A binder for this site on a CMP/dCMP-type deaminase domain-containing protein faced a mixed chemical problem. Aromatic and aliphatic side chains from helices and strands lay among arginines, glutamines and a glutamate, so covering the nonpolar surface also meant accommodating charges and hydrogen-bonding groups.

Target sequence: MTARKTRPSWDEYFIELAQIVKKRSNCLRTAYGALIIKNYRIISTGYNGTPHGIKNCFDGGCERCAKREKGEIKTHEYQESCICIHAEQNAIIQAAYQGSSTKGGTMYSTISPCSSCAKMIINAGIKRFVYEKLHHDEEGIKLLQMAKVEILVK

Starting minibinder, 69 residues: MSLLELLREAADVMREVGNPVGTAFLEFLAADVEENGDDDPEFEEMARDSIAFFLTEDGLYEEFARRHQ

This is the structural model for those sequences.
């Protein structure tokens, strides 16, 4: 097998970082990773999981996720009772926690955003969103388009 | 010190302090440098900024930078 000879694009490097970040997710069902970049600098990273100080999902920290894993509820049921924070939300919150501005940044994510995350992405001043996998619920993508956030798939 | 050596040393520091995201990404960049070289100034700037980001998360960047100037 021949070694790769072509260097990845910037978006490909940072999508790879999002993939690495998602490996830290403590979600029982699906792992996601995200990061925010400005001027080719990493501003923040985030993966989905329970809030700080609460048991991770592998240890039963979120009752809704535990019930979903057991088949006691469906994917769309009781979503408002889920305490897990989305990767996009955690990336934005990490920047705020560190005192770093997200204005004008690019978010890289392993999946397209839900509508809640899209609202936060817009108001964080993020101008460019790059994702790997499209979520079949496209309401978040529609909100980003309305706000004129540039959207790319990688 | 070469960019490859710098990336490997930073990745080793990340492994020692238990930062697996930093370890994996810096190792990924090191593998990329090994395959594709290190004569792209924009890539070098990105790689150095990535080292700074992960080491700063663990409070180690100032010492690392001093030792490798």
């Amino acid at each position: 097998m021949t070694a790769r000879k072509t260097r990845p694009s910037w978006d490909e490097y940072f999508i790879e970082l999002a993939q690495i970040v998602k490996k830290r997710s403590n979600c029982l069902r699906t792992a996601y990773g995200a990061l925010i970049i400005k001027n080719y600098r990493i501003i923040s990273t985030g993966y989905n999981g329970t809030p700080h100080g609460i048991k991770n999902c592998f240890d039963g920290g979120c009752e809704r996720c535990a019930k979903r894993e057991k088949g006691e509820i469906k994917t769309h049921e009781y979503q408002e009772s889920c305490i897990c924070i989305h990767a996009e939300q955690n990336a934005i919150i990490q920047a705020a926690y560190q005192g770093s501005s997200t204005k004008g940044g690019t978010m890289y994510s392993t999946i397209s955003p839900c509508s809640s995350c899209a609202k936060m992405i817009i108001n964080a001043g993020i101008k460019r969103f790059v994702y790997e996998k499209l979520h079949h619920d496209e309401e978040g993508i529609k909100l980003l388009q309305m706000a004129k956030v540039e959207i790319l798939v990688k | 010190m070469s960019l490859l050596e710098l990336l490997r040393e930073a990745a080793d520091v990340m492994r020692e302090v238990g930062n697996p995201v930093g370890t994996a990404f810096l190792e990924f960049l090191a593998a990329d440098v090994e395959e594709n070289g290190d004569d792209d100034p924009e890539f070098e700037e990105m790689a150095r900024d990535s080292i700074a980001f992960f080491l700063t998360e663990d409070g180690l960047y100032e010492e690392f930078a001093r030792r490798h100037q």

All structures and binding effects here were computed, and only experiments could confirm them. Each step altered the binder and was compared with the current lead, initially the starting design.

## Step 1: position 54

The substitution p.Phe54Tyr added a hydroxyl to a helix 3 ring that rested against target Ile42. Computed binding went down sharply. The variant could not be placed reliably, perhaps because a polar tip was costly in nonpolar surroundings.

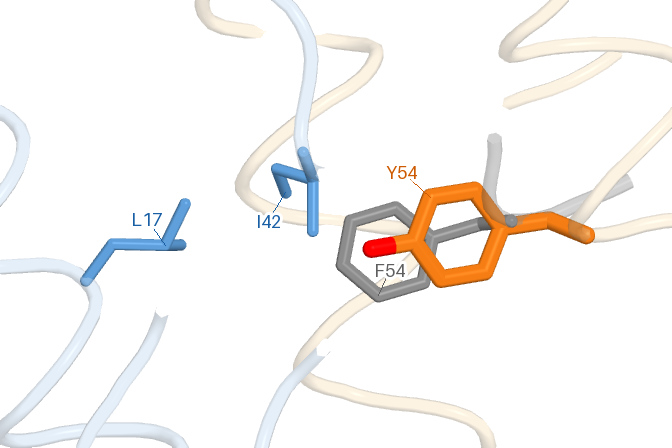
Close-up of p.Phe54Tyr with target Leu17 and Ile42; in close-ups, the old side chain is gray, the new one orange and target residues blue. Only one of the repeated predictions is pictured each time, with dashes for its possible hydrogen bonds; the description keeps to bonds found in a majority of the models.

## Step 2: position 35

In helix 2, p.Glu35Trp replaced a glutamate with no lasting target contact. The variant ranked far worse, and its docking was uncertain. No lost contact explained this, although a large aromatic may have suited the position poorly.

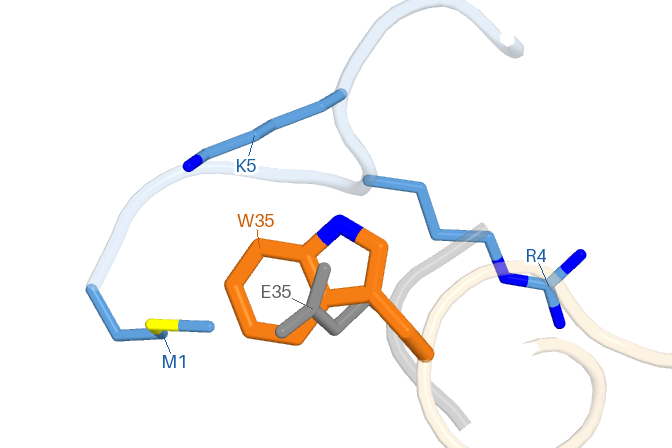
The p.Glu35Trp substitution with target Met1, Arg4 and Lys5.

## Step 3: position 28

Binder Phe28, in helix 2, lay against target Tyr13 and Glu16 before p.Phe28Asp. This was predicted to be strongly deleterious, leaving no dependable binding mode. Aspartate plausibly both gave up ring packing and brought negative charge near target Glu16.

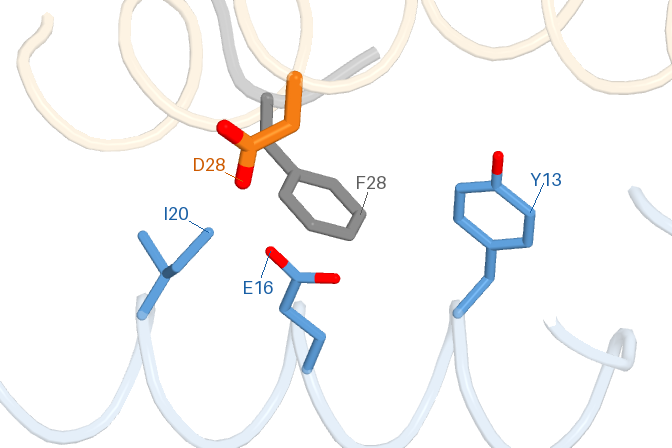
The p.Phe28Asp substitution with target Tyr13, Glu16 and Ile20.

## Step 4: positions 25 and 33

Both halves of p.Phe25Gln/p.Val33Phe fell in helix 2, where Phe25 touched target Leu17 and Ile20, and Val33 grazed target Arg7. The pair scored far below the current lead, with no trustworthy placement. Either polarity at 25 or bulk at 33 could have been responsible.

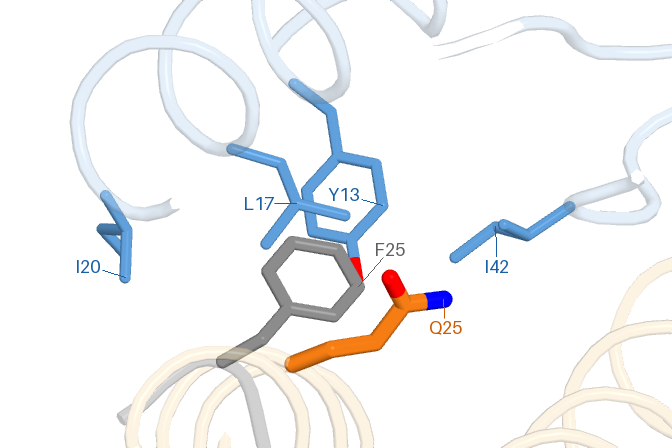
The p.Phe25Gln substitution with target Tyr13, Leu17, Ile20 and Ile42.

## Step 5: position 28

With p.Phe28His, the ring beside target Tyr13 and Glu16 became smaller and more polar. Computed binding went up greatly, and this design became the current lead.

His28 hydrogen-bonded to target Glu16 and nestled against target Leu17 and Ile20. Its neighbours shifted too: binder Val21 reached target Tyr47 but left target Val21, binder Phe25 traded target Ile20 for Ile42, binder Leu29 gained target Leu17, and binder Ala24 lost target Ile20. Histidine probably suited this polar–nonpolar boundary because it combined a flat ring with a hydrogen-bond donor, and aspartate offered neither.

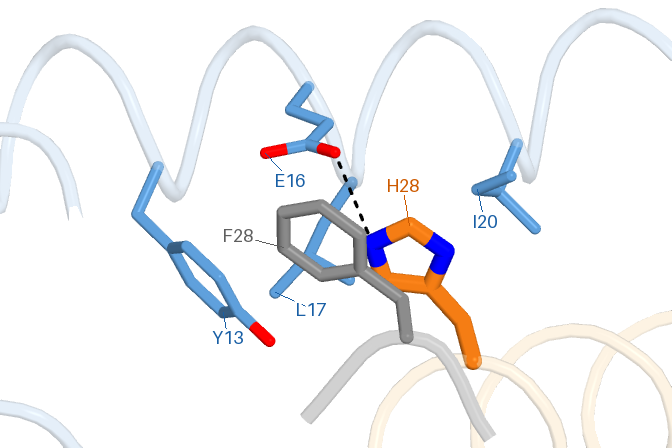
The p.Phe28His substitution with target Tyr13, Glu16, Leu17 and Ile20.

## Step 6: position 34

Next, p.Glu34Phe replaced a helix 2 residue that did not consistently reach the target. The result was a poorer predicted binder. Phenylalanine found no partner either, so the contacts left the decline unexplained.

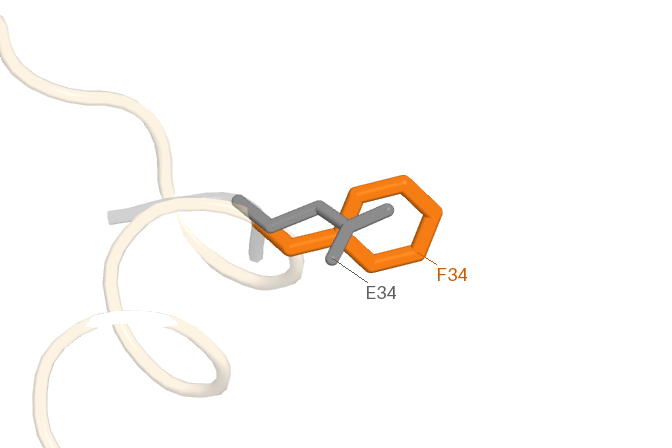
The p.Glu34Phe substitution, with no target residue near enough to draw.

## Step 7: position 42

In the current lead, Glu42 of helix 3 touched and hydrogen-bonded to target Trp10. Shortening it through p.Glu42Ser was predicted to be roughly neutral, and was not carried forward. Serine kept the contact without the hydrogen bond, suggesting that this bond contributed little.

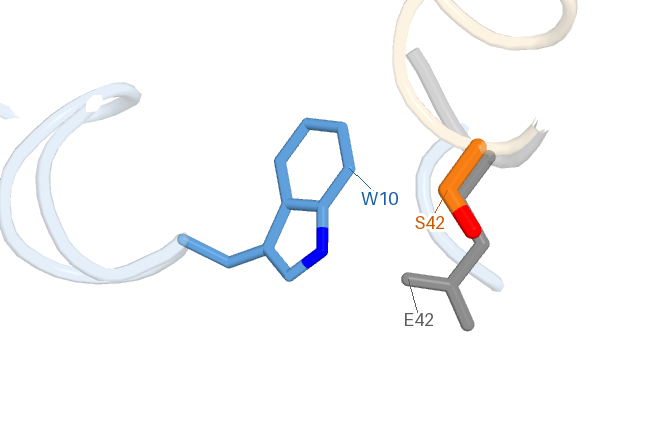
The p.Glu42Ser substitution with target Trp10.

## Step 8: positions 37 and 43

The pair p.Gly37Ala/p.Phe43Tyr changed a loop glycine whose backbone hydrogen-bonded to target Arg7, and a helix 3 ring touching target Arg7, Trp10 and Tyr13. It ranked far worse.

Ala37 made no persistent contact, and Tyr43 only brushed target Trp10. Binder Asp32 lost its packing against target Arg7 and its hydrogen bond to target Tyr13, while binder His28 gained target Tyr13 and binder Leu29 left target Leu17. A restricted loop or an awkward hydroxyl could each have disturbed this network.

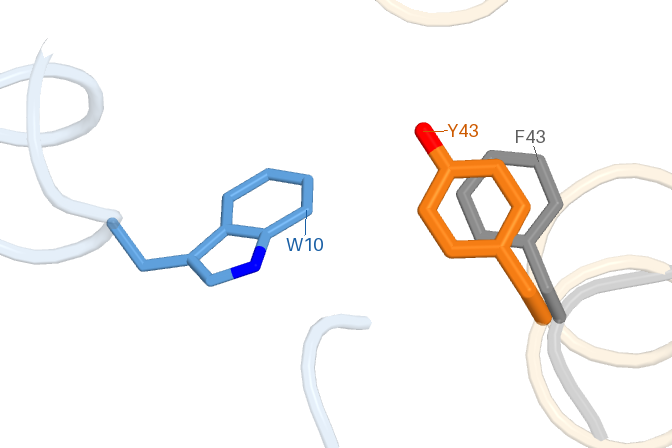
The p.Phe43Tyr substitution with target Trp10, the old binder overlaid on the new pose.

## Step 9: position 54

Binder Phe54, now only lightly touching target Ile42 and Thr45, became aliphatic in p.Phe54Leu. Computed binding fell steeply, and no convincing complex emerged. Together with the tyrosine result, this suggested that phenylalanine's particular shape mattered, possibly for the binder's own packing.

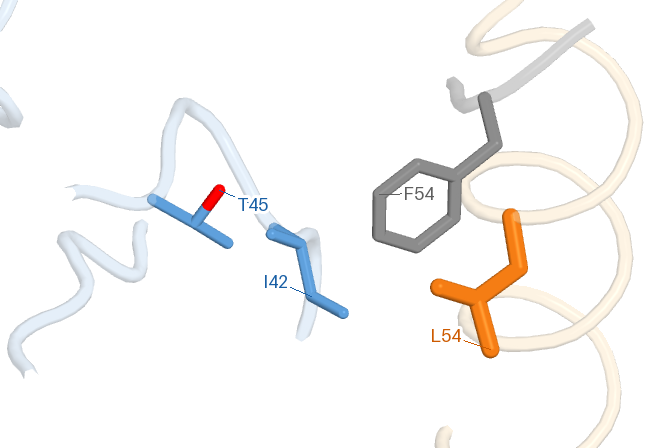
The p.Phe54Leu substitution with target Ile42 and Thr45.

## Step 10: positions 35 and 57

In p.Glu35Tyr/p.Glu57Leu, the first glutamate had no regular target partner, while the second, in helix 3, hydrogen-bonded to target Gln94. The variant was a much poorer predicted binder, of uncertain orientation. Leucine could not supply that hydrogen bond, but the aromatic at 35 was also suspect.

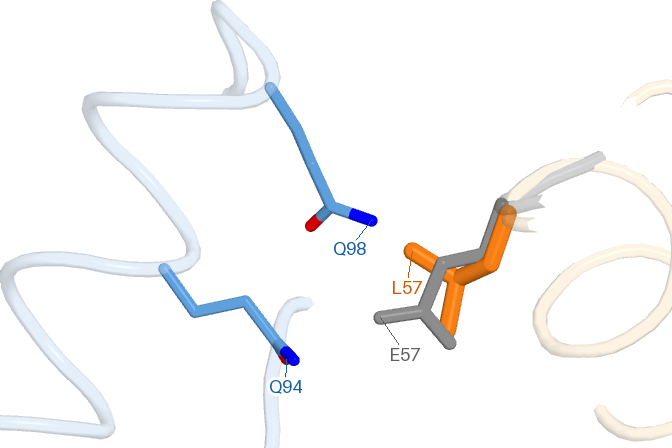
The p.Glu57Leu substitution with target Gln94 and Gln98.

## Step 11: position 46

Binder Met46 reached from helix 3 into the target's aromatic cluster of Trp10, Tyr13 and Phe14. Its replacement, p.Met46Tyr, scored far below the current lead and gave no reliable pose. A rigid, wide ring probably could not fit where the flexible methionine had.

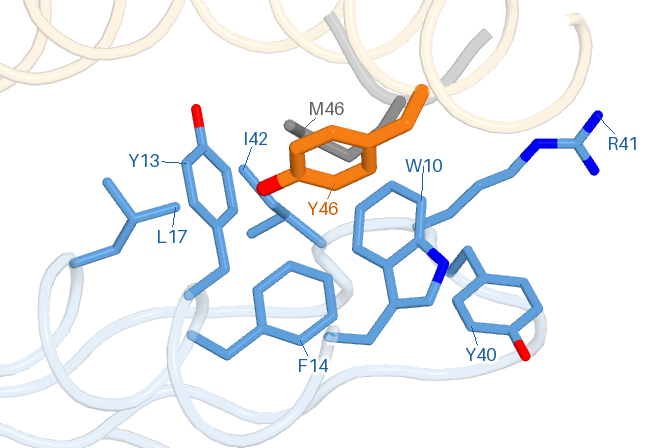
The p.Met46Tyr substitution with target Trp10, Tyr13, Phe14, Leu17, Tyr40, Arg41 and Ile42.

## Step 12: position 46

The substitution p.Met46Ala instead trimmed the side chain lying among those same target rings. It was predicted to be highly deleterious, and the docking was unresolved. Alanine presumably left a gap, so the cluster seemed to need both reach and pliability.

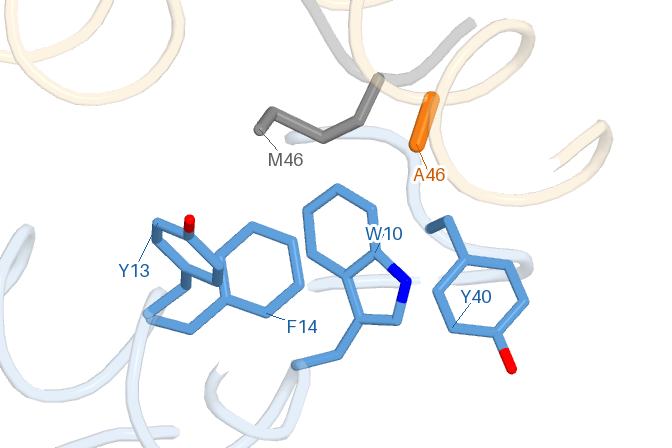
The p.Met46Ala substitution with target Trp10, Tyr13, Phe14 and Tyr40.

## Step 13: positions 35 and 42

The combination p.Glu35Tyr/p.Glu42Asp altered the unpartnered Glu35 and shortened the glutamate bonded to target Trp10. It ranked far worse, without a credible placement. Serine's tolerance at 42 and the earlier aromatics at 35 cast suspicion on tyrosine, though neither substitution was isolated.

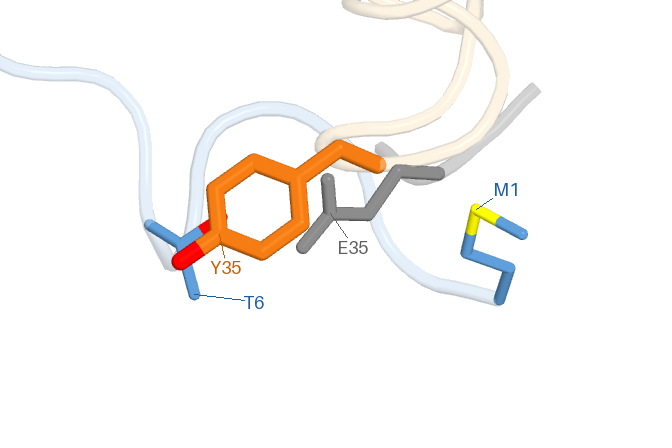
The p.Glu35Tyr substitution with target Met1 and Thr6, the variant overlaid on the earlier design's pose.

## Step 14: positions 28 and 53

Before p.His28Asn/p.Phe53Tyr, binder His28 engaged target Glu16, Leu17 and Ile20, while Phe53 of helix 3 covered target strand residues Ile42, Ile43 and Ser44. Computed binding dropped heavily, and the arrangement of the chains was unclear. Losing the ring at 28, burying a hydroxyl at 53, or both might have been the cause.

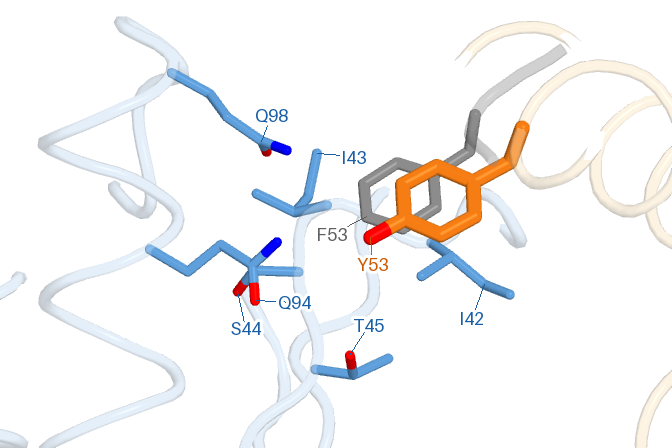
The p.Phe53Tyr substitution with target Ile42, Ile43, Ser44, Thr45, Gln94 and Gln98.

## Step 15: position 53

On its own, p.Phe53Ile replaced the ring spanning target Ile42, Ile43 and Ser44. This made a far poorer predicted binder.

Ile53 retained only target Ile42. Binder Pro20 and Val21 lost target Arg24 and Tyr47 respectively, and binder Glu42 lost its bond to target Trp10. New contacts with target Tyr13, Tyr40 and Arg41 did not compensate. The strand apparently needed a broad, flat cover.

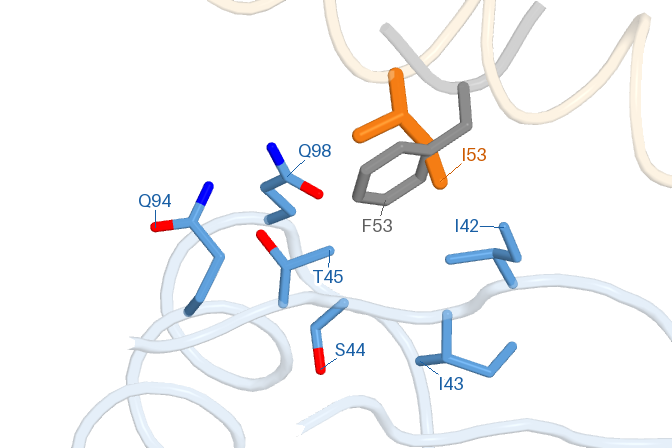
The p.Phe53Ile substitution with target Ile42, Ile43, Ser44, Thr45, Gln94 and Gln98.

## Step 16: position 35

The substitution p.Glu35Gln removed the charge from a side chain with no stable target contact. It ranked about level with the current lead and was not kept. Glutamine likewise stayed unengaged, implying that the earlier trouble here reflected aromatic bulk more than lost charge.

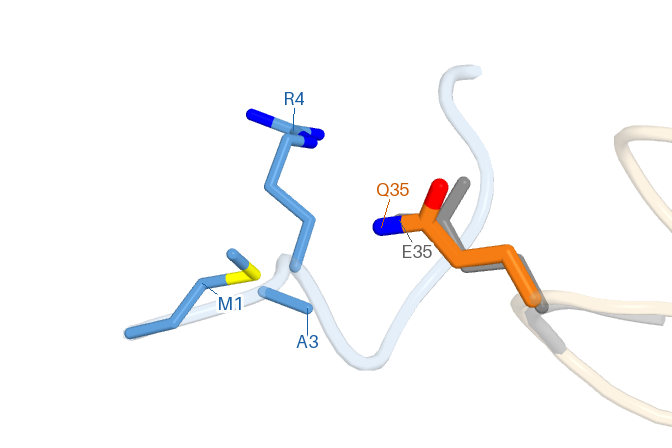
The p.Glu35Gln substitution with target Met1, Ala3 and Arg4.

## Step 17: position 25

Binder Phe25 sat against target Leu17 and Ile42 when p.Phe25Ile made it smaller and branched. The variant scored above the current lead and replaced it.

Ile25 only skimmed target Ile20, Val21 and Thr45. However, binder Val21 gained target Thr45, binder Phe54 settled against target Ile42, and binder Glu57 hydrogen-bonded to target Gln98, although binder Leu29 left target Leu17. Isoleucine's compact shape may have let the surrounding residues seat better.

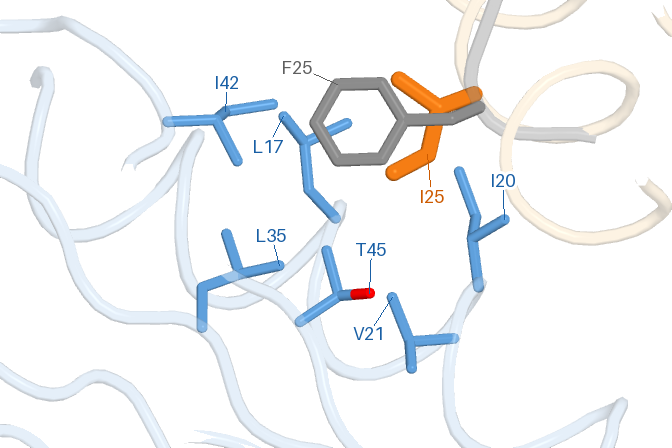
The p.Phe25Ile substitution with target Leu17, Ile20, Val21, Leu35, Ile42 and Thr45.

## Step 18: positions 20 and 57

The pair p.Pro20Glu/p.Glu57Gln changed a helix 2 proline resting against target Arg24 and the glutamate bonded to target Gln94 and Gln98. It was predicted to be beneficial and became the current lead.

Glu20 kept the packing and added a salt bridge to target Arg24, while Gln57 bonded only to target Gln94. The new charge pair was a plausible source of the gain, but the two contributions could not be separated.

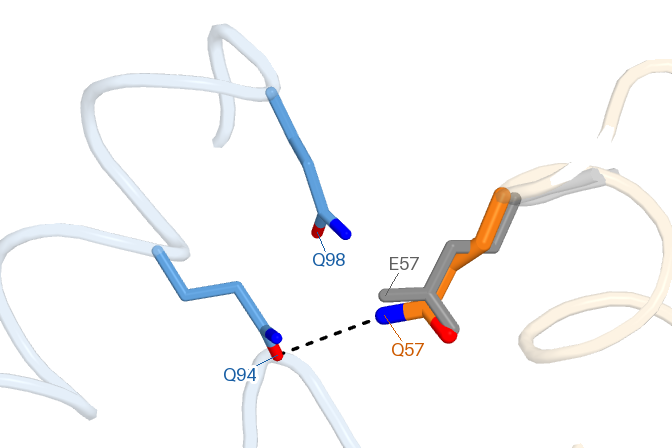
The p.Glu57Gln substitution with target Gln94 and Gln98.

## Step 19: positions 21 and 25

In p.Val21Ala/p.Ile25Leu, the binder's valine had touched target Arg24, Thr45 and Tyr47, and its isoleucine target Val21. Computed binding went down markedly.

Ala21 barely reached target Arg24, whereas Leu25 contacted target Leu17, Ile20 and Val21. Binder Glu42 and Phe43 gained packing with target Trp10, but binder Phe54 left target Ile42 and binder Gln57 lost its hydrogen bond. A gap at 21 or altered branching at 25 may have shifted the helices.

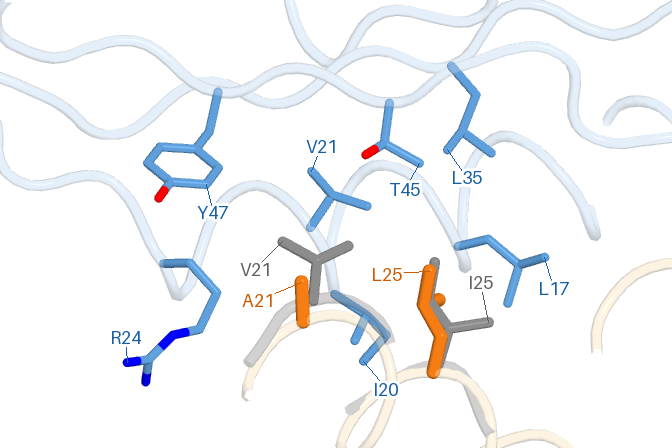
The p.Val21Ala/p.Ile25Leu substitutions with target Leu17, Ile20, Val21, Arg24, Leu35, Thr45 and Tyr47.

## The resulting design and its site

The best design came from step 18 and carried p.Pro20Glu/p.Phe25Ile/p.Phe28His/p.Glu57Gln. It ranked far better than the start, with a confidently modelled interface.

Final sequence: MSLLELLREAADVMREVGNEVGTAILEHLAADVEENGDDDPEFEEMARDSIAFFLTQDGLYEEFARRHQ

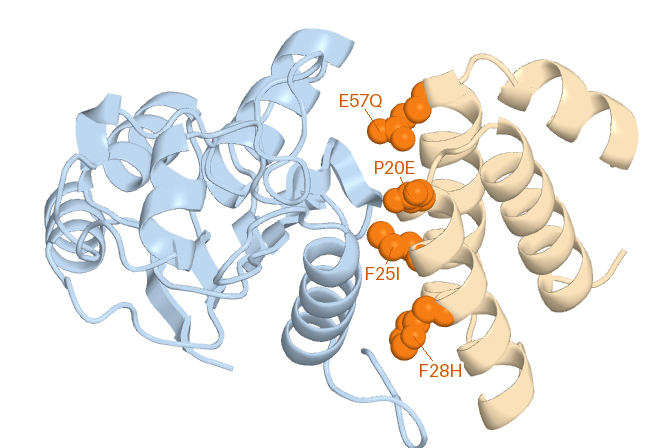
The whole final complex, with the target pale blue, the binder pale orange and side chains differing from the start as orange spheres.

The predictions favored a closely fitted nonpolar centre: flexible binder Met46 among target Trp10, Tyr13 and Phe14, and binder Phe53 and Phe54 at the strand around target Ile42. On helix 2, they favored compact isoleucine at 25 and histidine at 28. The histidine lay against target Leu17 and Ile20, although its bond to target Glu16 was absent from the final model. Binder Val21 and Phe43 supplied further packing, but were varied only in pairs.

Around that centre, the preferred design matched target arginines with binder acids: Glu20 with Arg24, Asp32 and Asp40 with Arg7, and Asp49 with Arg41. The binder's Gly37 backbone also bonded to target Arg7, and its Gln57 to target Gln94. The predictions argued against aspartate at binder position 28, a ring or a very short side chain at 46, replacing the phenylalanines at 53 and 54, and adding aromatics at 34 or 35, where no steady target partner was seen.